The target was a 2Fe-2S iron-sulfur cluster-binding protein from Hyphomicrobiales.

Target sequence: MSISSVSSRRRRSIDPDTKPFTLSLARSGAEIQVRAGQTMLAALQEGGIDIATSCCGGICGACKVGWIEGKPVHRDRILSPYERERYLMVCVAGSDAERLVLDL

Starting nanobody, numbered sequentially along its chain: QVQLQESGGGLVQPGGSLRLSCAASGTSSSSRAAGWYRQAPGKERELVASINSAGRTNYAESVEGRFTISRDNVKNTLYLQMNSLKPEDTAMYYCRDFRSGSWGQGTQVTVSS

Folding the sequences together gives this model.
Amino acid sequence: MSISSVSSRRRRSIDPDTKPFTLSLARSGAEIQVRAGQTMLAALQEGGIDIATSCCGGICGACKVGWIEGKPVHRDRILSPYERERYLMVCVAGSDAERLVLDL
Amino acid sequence: QVQLQESGGGLVQPGGSLRLSCAASGTSSSSRAAGWYRQAPGKERELVASINSAGRTNYAESVEGRFTISRDNVKNTLYLQMNSLKPEDTAMYYCRDFRSGSWGQGTQVTVSS
């Protein structure tokens, strides 16, 4: 298994946010189900939501979306701790809560 | 389960003001993420104002500077102060609790000369 330059944390093939959760889109009022193992980006695209993408790996910033309420799990490499209070990268982020409210 | 009840709607002349209230029951007194939506006849429901757990507010462009969302965590009540009302603000207004996804019944606002 490949790990980053810090070997003390090993990424598991299954982690807590592989459970399904609901994306609540605050602007439209729509709700989108994110299946176990599905990315937020994939779920949004299935729901017809157009999200800018580039690298899809959490390093370019193209999939940055505001979040309003929830417990996001951040997996990007570019947002500061301050930015993560307001934004997440939908291509890689997950949720520790059953509902995550996005500024969409 | 959260139950929401809106009040404060009514008939008002253009340029007037109303304050909407949304009382919540079945919740704790902690800060809640919530929003106000409106639906005019023949249109889809739209978000007009929101407030998150940290107190950050957001507004639709059409109401920015005229409407103010606030809450009272002790009374478990969400407010929408609506100033400088226009005929296009005529709609049924709903509050929504973002955590539960629950909606209120709505309160009618009619702005007519």
């Amino acid at each position: 298994m490949s790990i980053s330059s810090v070997s003390s944390r090993r990424r598991r093939s299954i982690d807590p946010d592989t459970k399904p959760f609901t994306l609540s889109l605050a602007r439209s009022g729509a709700e989108i189900q994110v299946r176990a193992g599905q990315t937020m980006l994939a779920a949004l695209q299935e729901g017809g939501i157009d999200i800018a993408t580039s690298c899809c790996g959490g390093i370019c910033g193209a999939c940055k979306v505001g979040w309003i309420e929830g417990k996001p799990v951040h997996r990007d490499r570019i947002l500061s701790p301050y930015e993560r209070e307001r934004y997440l990268m939908v291509c890689v982020a997950g949720s520790d809560a059953e509902r995550l409210v996005l500024d969409l | 389960q959260v139950q929401l009840q809106e009040s404060g709607g009514g008939l008002v002349q253009p340029g007037g003001s109303l304050r909407l209230s949304c009382a919540a029951s079945g919740t704790s007194s902690s800060s809640r993420a919530a929003g106000w939506y409106r639906q005019a006849p023949g249109k889809e429901r739209e978000l007009v104002a929101s407030i998150n757990s940290a107190g950050r507010t957001n507004y639709a462009e059409s109401v920015e500077g005229r409407f103010t969302i606030s809450r009272d965590n002790v009374k478990n009540t969400l407010y929408l102060q609506m100033n400088s009302l226009k005929p296009e603000d005529t709609a049924m207004y709903y509050c929504r609790d973002f955590r539960s996804g629950s909606w209120g019944q709505g309160t009618q606002v009619t702005v007519s000369s």

Every structure and binding outcome described here was predicted by computation rather than measured.

## Mutant 1: Ala33 to Arg, Phe98 to Tyr

In silico, mutating the binder's Ala33 to Arg and Phe98 to Tyr sharply lowered affinity relative to the starting design, which remained the baseline. Ala33 in CDR1 had rested against target Glu69. Phe98 in CDR3 had packed against target Ala26, Ile68 and Val101, while its backbone hydrogen-bonded to target Arg99. The mutant could not be placed reliably on the target. Both mutations added bulk and polarity at close contacts, and either could have been responsible.

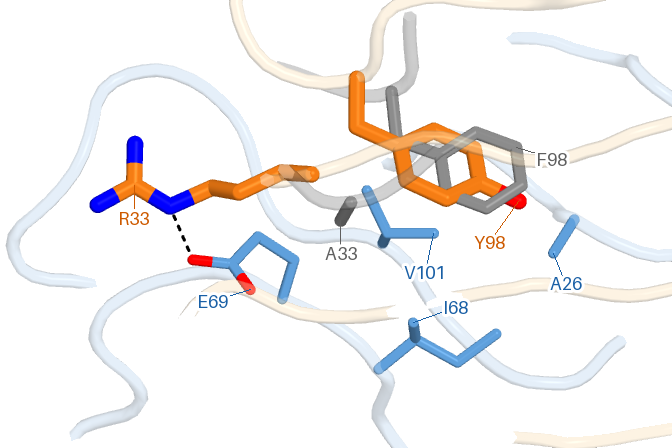
Ala33 to Arg and Phe98 to Tyr, with old side chains in gray, new ones in orange, and target Ala26, Ile68, Glu69 and Val101 in blue. Only one of the repeated predictions is pictured each time, with dashes for its possible hydrogen bonds; the text follows the consensus of the predictions, so the two can differ.

## Mutant 2: Arg99 to Tyr

Changing the binder's Arg99 to Tyr was predicted to leave binding intact. This CDR3 residue had used its backbone to hydrogen-bond to the target's own Arg99. Tyrosine kept that bond and added both packing and a hydrogen bond with target Glu69. The extra contacts brought no evident benefit, and the mutation was not kept.

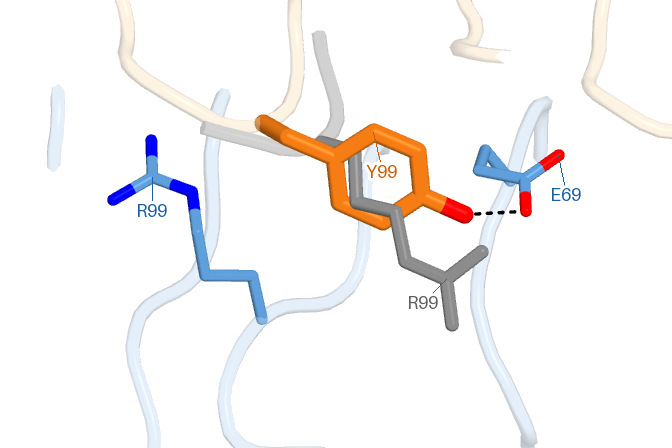
Binder Arg99 to Tyr, beside target Glu69 and Arg99.

## Mutant 3: Ala34 to Met

Modeling suggested that, upon mutation of Ala34 to Met, the binder retained its affinity. Neither side chain at this CDR1 position made a consistent contact with the target, which may be why the added length mattered little. The baseline stayed as it was.

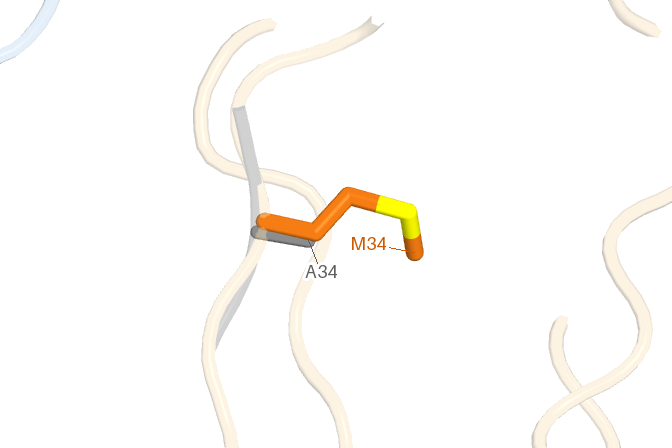
Ala34 to Met, with no target residue near enough to be drawn.

## Mutant 4: Ala33 to Tyr

For Ala33 to Tyr, the predicted binding outlook was negative, and the mutation was dropped. Alanine's methyl group had lain against target Glu69, whereas the tyrosine mutant had no dependable bound arrangement. Since nothing else had changed, the result suggested that a large ring was poorly suited to this close approach to the target loop.

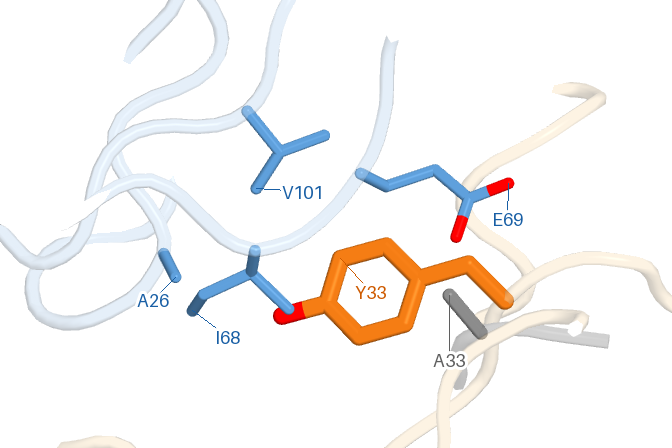
Ala33 to Tyr, with target Ala26, Ile68, Glu69 and Val101.

## Mutant 5: Ala34 to Met, Gly101 to Ala

The binder bearing Ala34 to Met and Gly101 to Ala outperformed the baseline in the predictions. Met34 still had no lasting target contact, and CDR3 residue 101 only grazed target Glu31 and Arg99 before and after, so contacts did not explain the gain. Because Met34 alone had been neutral, Ala101 seemed to matter, by itself or together with Met34. Alanine restricts the backbone more than glycine and may have steadied the loop. Both mutations entered the baseline.

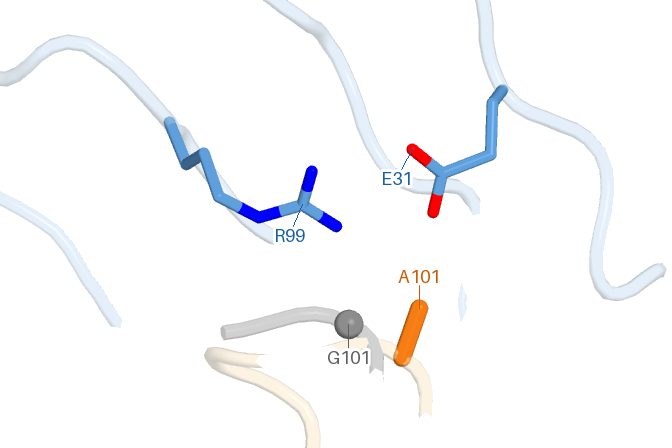
Gly101 to Ala, near target Glu31 and Arg99.

## Mutant 6: Ser50 to Met, Arg56 to Trp

In silico, Ser50 to Met with Arg56 to Trp, both in CDR2, made little difference to affinity. Ser50 had only brushed target Ile68, while methionine packed against Ile68 and Asp103. Arg56 had lain against the like-charged target Arg86, and tryptophan removed that pairing while contacting target Tyr82 and Arg86.

The binder also shifted. It gained contacts, including a hydrogen bond from its Asn58 to target Asp103, but lost the bond from Asn52 to the target Ile68 backbone, the bond from the Ser53 backbone to target Glu69, and the packing of Tyr37 against target Ala26. Gains and losses may have canceled, and neither mutation was kept.

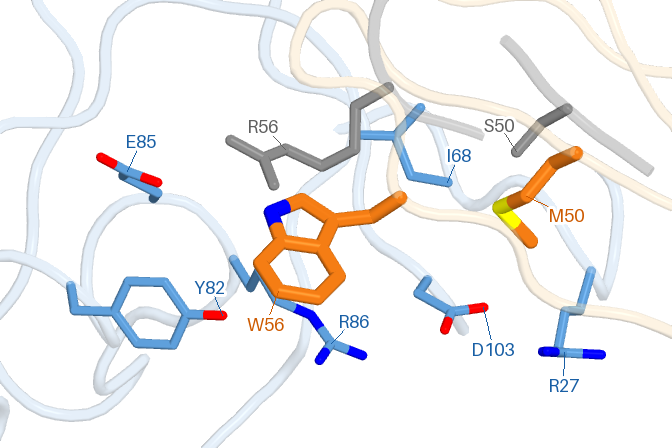
Ser50 to Met and Arg56 to Trp, with target Arg27, Ile68, Tyr82, Glu85, Arg86 and Asp103.

## Mutant 7: Asn52 to Tyr, Phe98 to Met

Introducing Asn52 to Tyr and Phe98 to Met was predicted to weaken binding. In CDR2, Tyr52 still touched target Ile68 but lacked asparagine's hydrogen bond to its backbone. Met98 kept contact with target Ala26 and Val101 but lost Ile68 and the backbone bond to target Arg99. The binder moved, forming some new contacts while its Ser53 lost both hydrogen bonds to target Glu69. Either mutation could have caused the decline, and both were discarded.

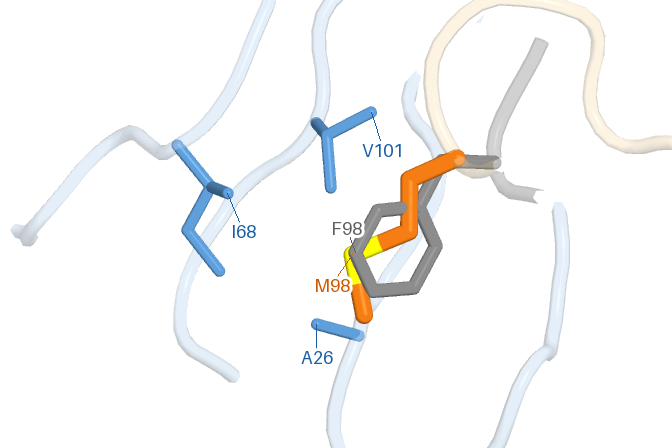
Phe98 to Met, with target Ala26, Ile68 and Val101.

## Mutant 8: Ser50 to Val, Arg99 to Lys

Modeling suggested that, with Ser50 to Val and Arg99 to Lys, the binder gained affinity. Valine packed against target Ile68, which serine had scarcely reached, while Lys99 preserved the backbone bond to target Arg99. A compact hydrophobic group meeting an isoleucine was a plausible source of the gain, although the mutations were not tested separately. Both joined the baseline.

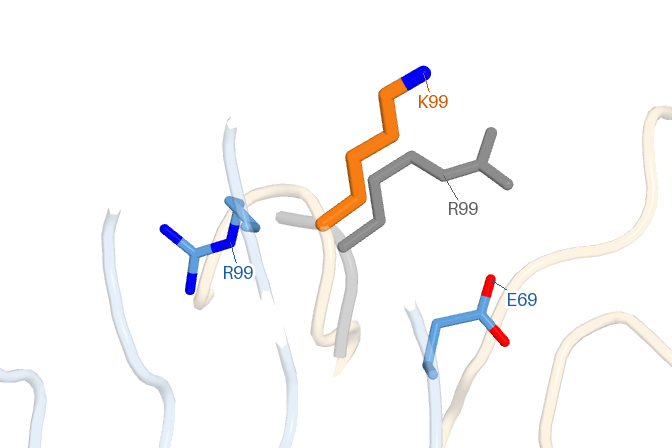
Binder Arg99 to Lys, beside target Glu69 and Arg99.

## Mutant 9: Ala33 to Lys, Arg56 to Glu

For Ala33 to Lys with Arg56 to Glu, the computed outlook was strongly negative. The charges looked complementary, since Ala33 had touched target Glu69 and Arg56 had touched target Arg86, yet no trustworthy complex emerged. Lysine may have been too long for position 33, and glutamate would be a poor substitute in arginine's hydrogen bond to the target Trp67 backbone. The baseline was unchanged.

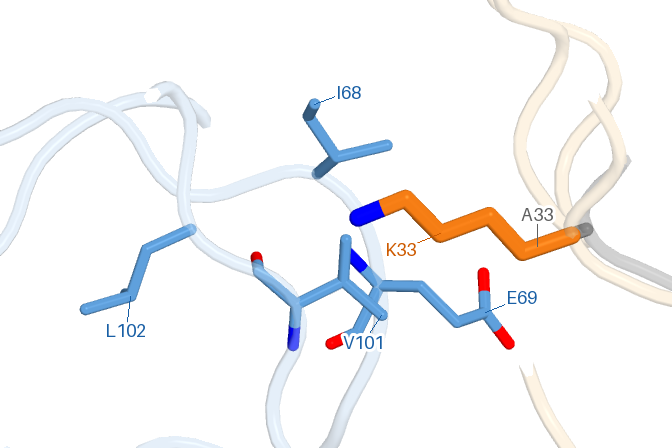
Ala33 to Lys, with the mutant laid onto the baseline's pose, near target Ile68, Glu69, Val101 and Leu102.

## Mutant 10: Asn52 to Thr

The binder bearing Asn52 to Thr fell far below the baseline in predicted binding and was set aside. Threonine kept the packing against target Ile68 but not the hydrogen bond to its backbone, and binder Phe98 lost its backbone bond to target Arg99. Both replacements of Asn52 had removed the bond to Ile68, suggesting that it depended on the reach and geometry of the amide.

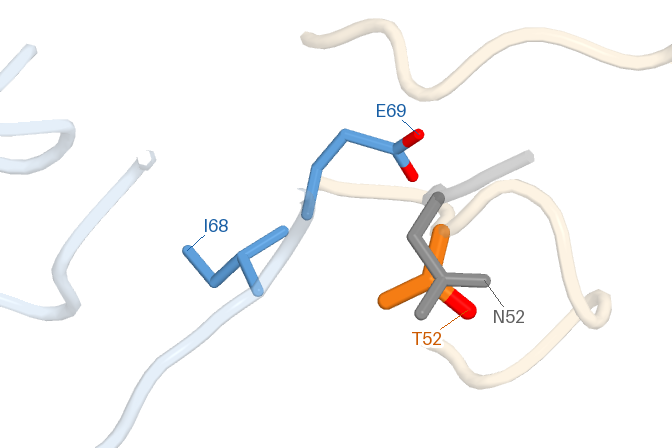
Asn52 to Thr, with target Ile68 and Glu69.

## Mutant 11: Ser53 to Asn, Ala101 to Arg

In silico, Ser53 to Asn with Ala101 to Arg greatly reduced affinity, and neither was retained. Ser53 in CDR2 had held target Glu69 through both backbone and side chain, while Ala101 had sat at the fringe of target Glu31 and Arg99. The mutant's placement was too uncertain to show new contacts. Asparagine may have upset the paired bonds, or arginine may have brought unwelcome bulk and charge near target Arg99.

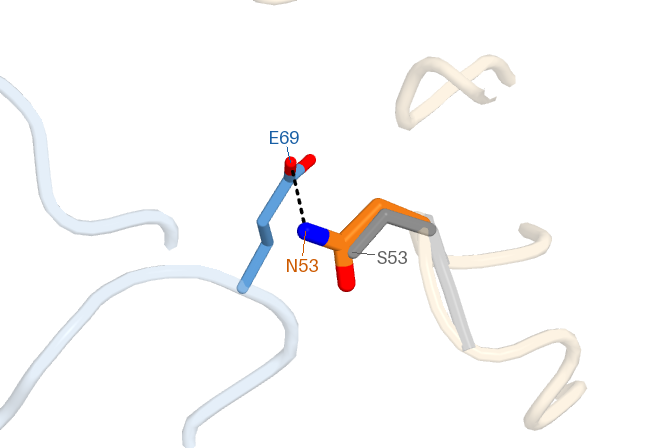
Ser53 to Asn, beside target Glu69.

## Mutant 12: Ala33 to Tyr, Val50 to Leu

Introducing Ala33 to Tyr and Val50 to Leu was predicted to weaken binding severely. Tyr33 touched target Val101 as well as Glu69, and Leu50 maintained the contact with target Ile68. In the framework, Tyr37 gained packing against target Gly29, and Leu47 gained a backbone bond to target Arg27. These added contacts did not account for the loss, though it agreed with the earlier result for Tyr33 alone. Both mutations were dropped.

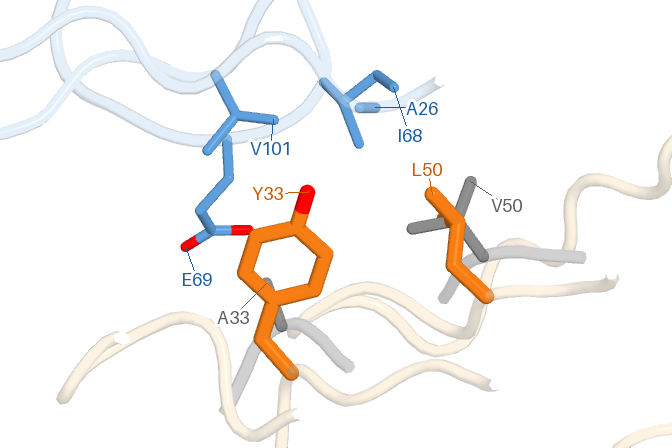
Ala33 to Tyr and Val50 to Leu, with target Ala26, Ile68, Glu69 and Val101.

## Mutant 13: Val50 to Ser, Ala54 to Arg

Modeling suggested that, upon mutation of Val50 to Ser and Ala54 to Arg, the binder lost affinity. Returning to serine gave up most of the contact with target Ile68, while CDR2 position 54 had no stable target contact with either side chain. The lost hydrophobic packing was the likelier cause, though an effect of arginine could not be excluded. The baseline stood.

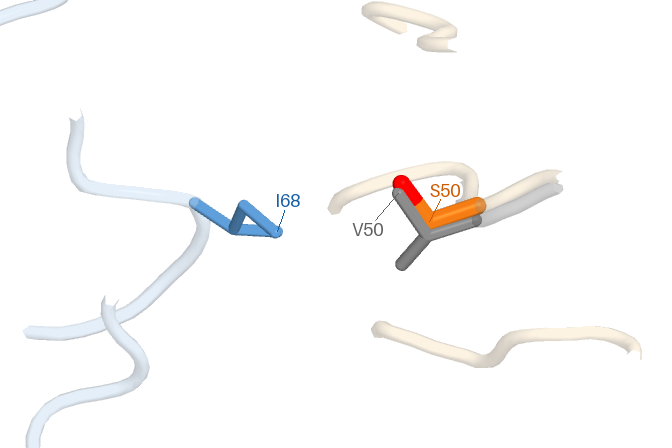
Val50 to Ser, beside target Ile68.

## Mutant 14: Asn58 to Leu

For Asn58 to Leu, the predicted binding outlook was positive, and this mutant became the baseline. Asparagine at this CDR2 position had made no persistent target contact, whereas leucine packed against target Ile68. Binder Val50 lost its own contact with Ile68 in the process. Leucine therefore appeared to take over that role, perhaps covering the hydrophobic side chain more effectively.

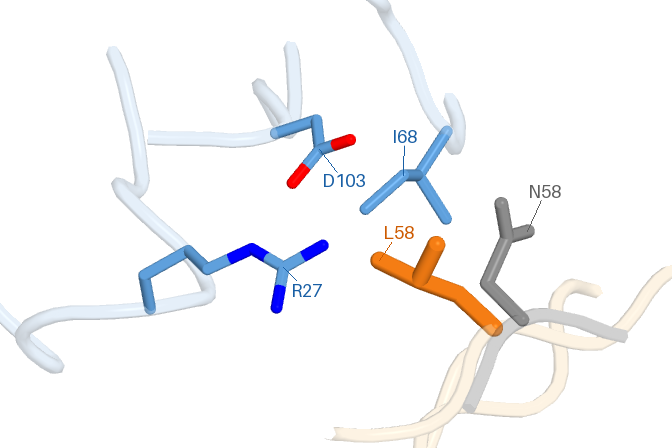
Asn58 to Leu, with target Arg27, Ile68 and Asp103.

## Mutant 15: Leu58 to Asn, Ala101 to Gly

The binder bearing Leu58 to Asn and Ala101 to Gly was predicted to underperform the baseline. Position 58 lost its hold on target Ile68, and Val50 resumed that contact. Gly101 grazed target Glu31 but no longer Arg99, and binder Arg56 lost its bond to the target Trp67 backbone. The decline fit the earlier gains without showing which reversion cost more, so Leu58 and Ala101 stayed.

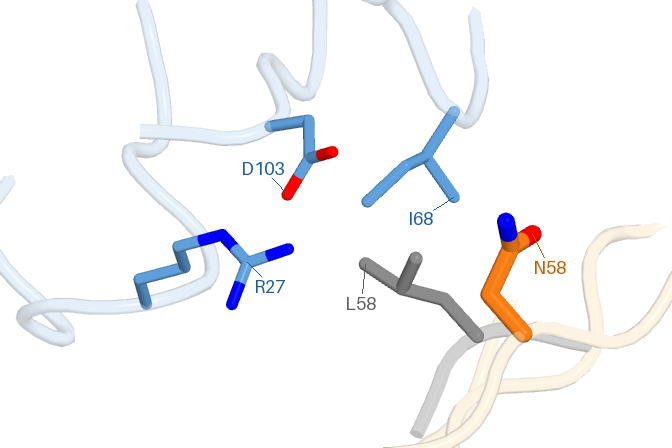
Leu58 to Asn, with target Arg27, Ile68 and Asp103.

## Mutant 16: Ala54 to Arg, Lys99 to Glu

In silico, Ala54 to Arg with Lys99 to Glu left affinity about the same, and neither was adopted. Arg54 just reached target Trp67, and Glu99 kept the backbone bond to target Arg99. That bond had now survived with arginine, tyrosine, lysine and glutamate, suggesting that side-chain charge mattered little there. The tolerance of Arg54 also pointed toward Val50 to Ser as the cause of mutant 13's decline.

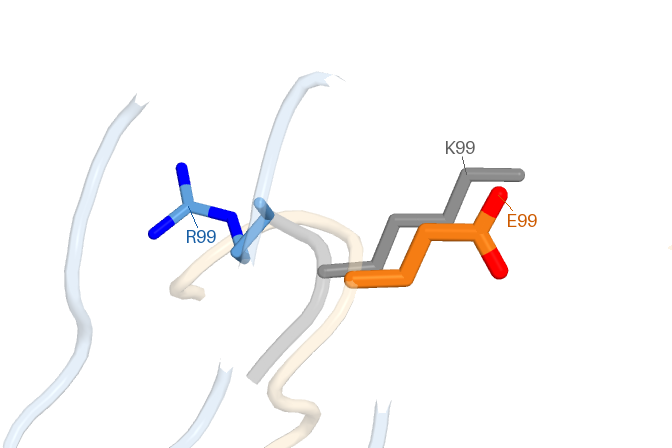
Binder Lys99 to Glu, beside target Arg99.

## Mutant 17: Leu58 to Ile

Introducing Leu58 to Ile was predicted to preserve binding. Isoleucine lay against target Ile68 as leucine had, implying that a hydrophobic side chain of this size mattered more than where it branched. The baseline kept leucine.

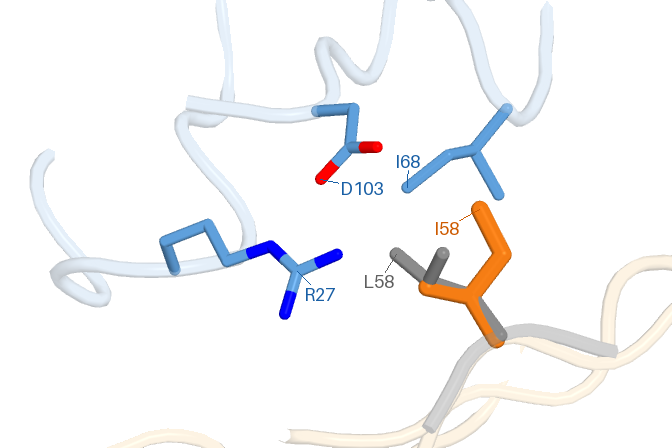
Leu58 to Ile, with target Arg27, Ile68 and Asp103.

## Mutant 18: Ser53 to Arg

Modeling suggested that, upon mutation of Ser53 to Arg, the binder lost affinity. Arginine kept the backbone bond to target Glu69 and replaced serine's side-chain hydrogen bond with packing and a salt bridge. That bridge may not have repaid the cost of ordering a long side chain and partly stripping water from two charges. Serine was retained.

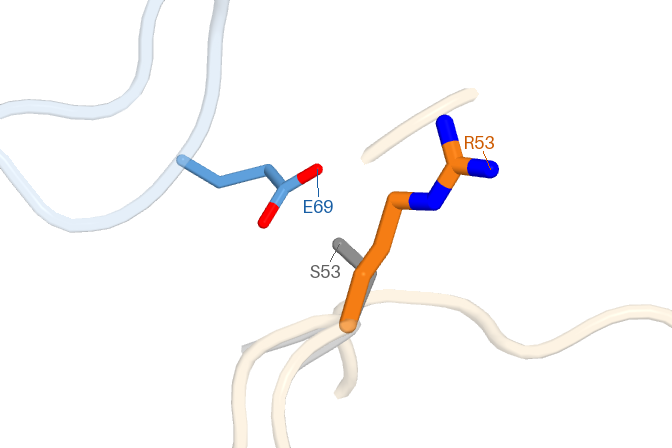
Ser53 to Arg, beside target Glu69.

## The resulting design and its lessons

The best design was mutant 14, which carried Ala34 to Met, Ser50 to Val, Asn58 to Leu, Arg99 to Lys and Gly101 to Ala. It was predicted to bind far better than the starting nanobody, with moderate confidence in the modeled interface.

Final sequence: QVQLQESGGGLVQPGGSLRLSCAASGTSSSSRAMGWYRQAPGKERELVAVINSAGRTLYAESVEGRFTISRDNVKNTLYLQMNSLKPEDTAMYYCRDFKSASWGQGTQVTVSS

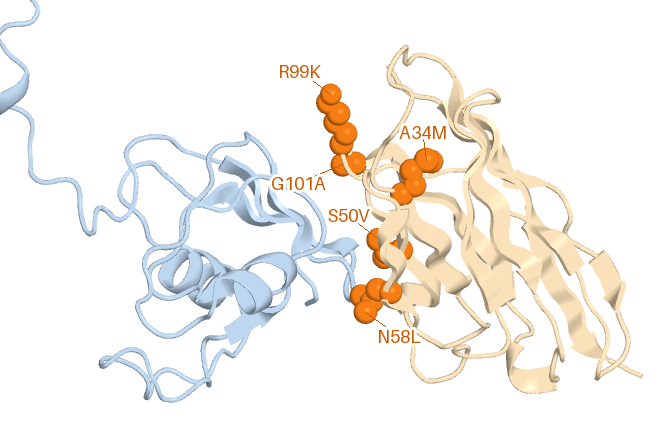
The final complex, with the target in pale blue, the binder in pale orange and the side chains that differ from the start as orange spheres.

The predictions favored a binder that met target Ile68 and Glu69 with short side chains: alanine at 33, asparagine at 52 to bond to the Ile68 backbone, and serine at 53 to bond twice to Glu69. They also favored hydrophobic cover for target Ile68 from leucine or isoleucine at 58, with valine retained at 50.

In CDR3, the preferred design kept the ring of Phe98 against target Ala26 and Val101, and the backbones of residues 98 and 99 bonded to target Arg99. Binder position 99 accepted varied side chains, while alanine was favored at 101 alongside Met34. Arg56 bonded to the target Trp67 backbone, though a mutant with tryptophan there was tolerated. Framework Tyr37 and Leu47 met the target's Ala26–Arg27 loop, and Arg96 formed a salt bridge with target Glu31, but these three binder residues were never varied.

The predictions argued against enlarging the binder's Ala33 or replacing Asn52 or Ser53, even when the substitute offered a complementary charge or more contacts. They favored adding modest hydrophobic packing around target Ile68 while leaving the existing hydrogen bonds in place.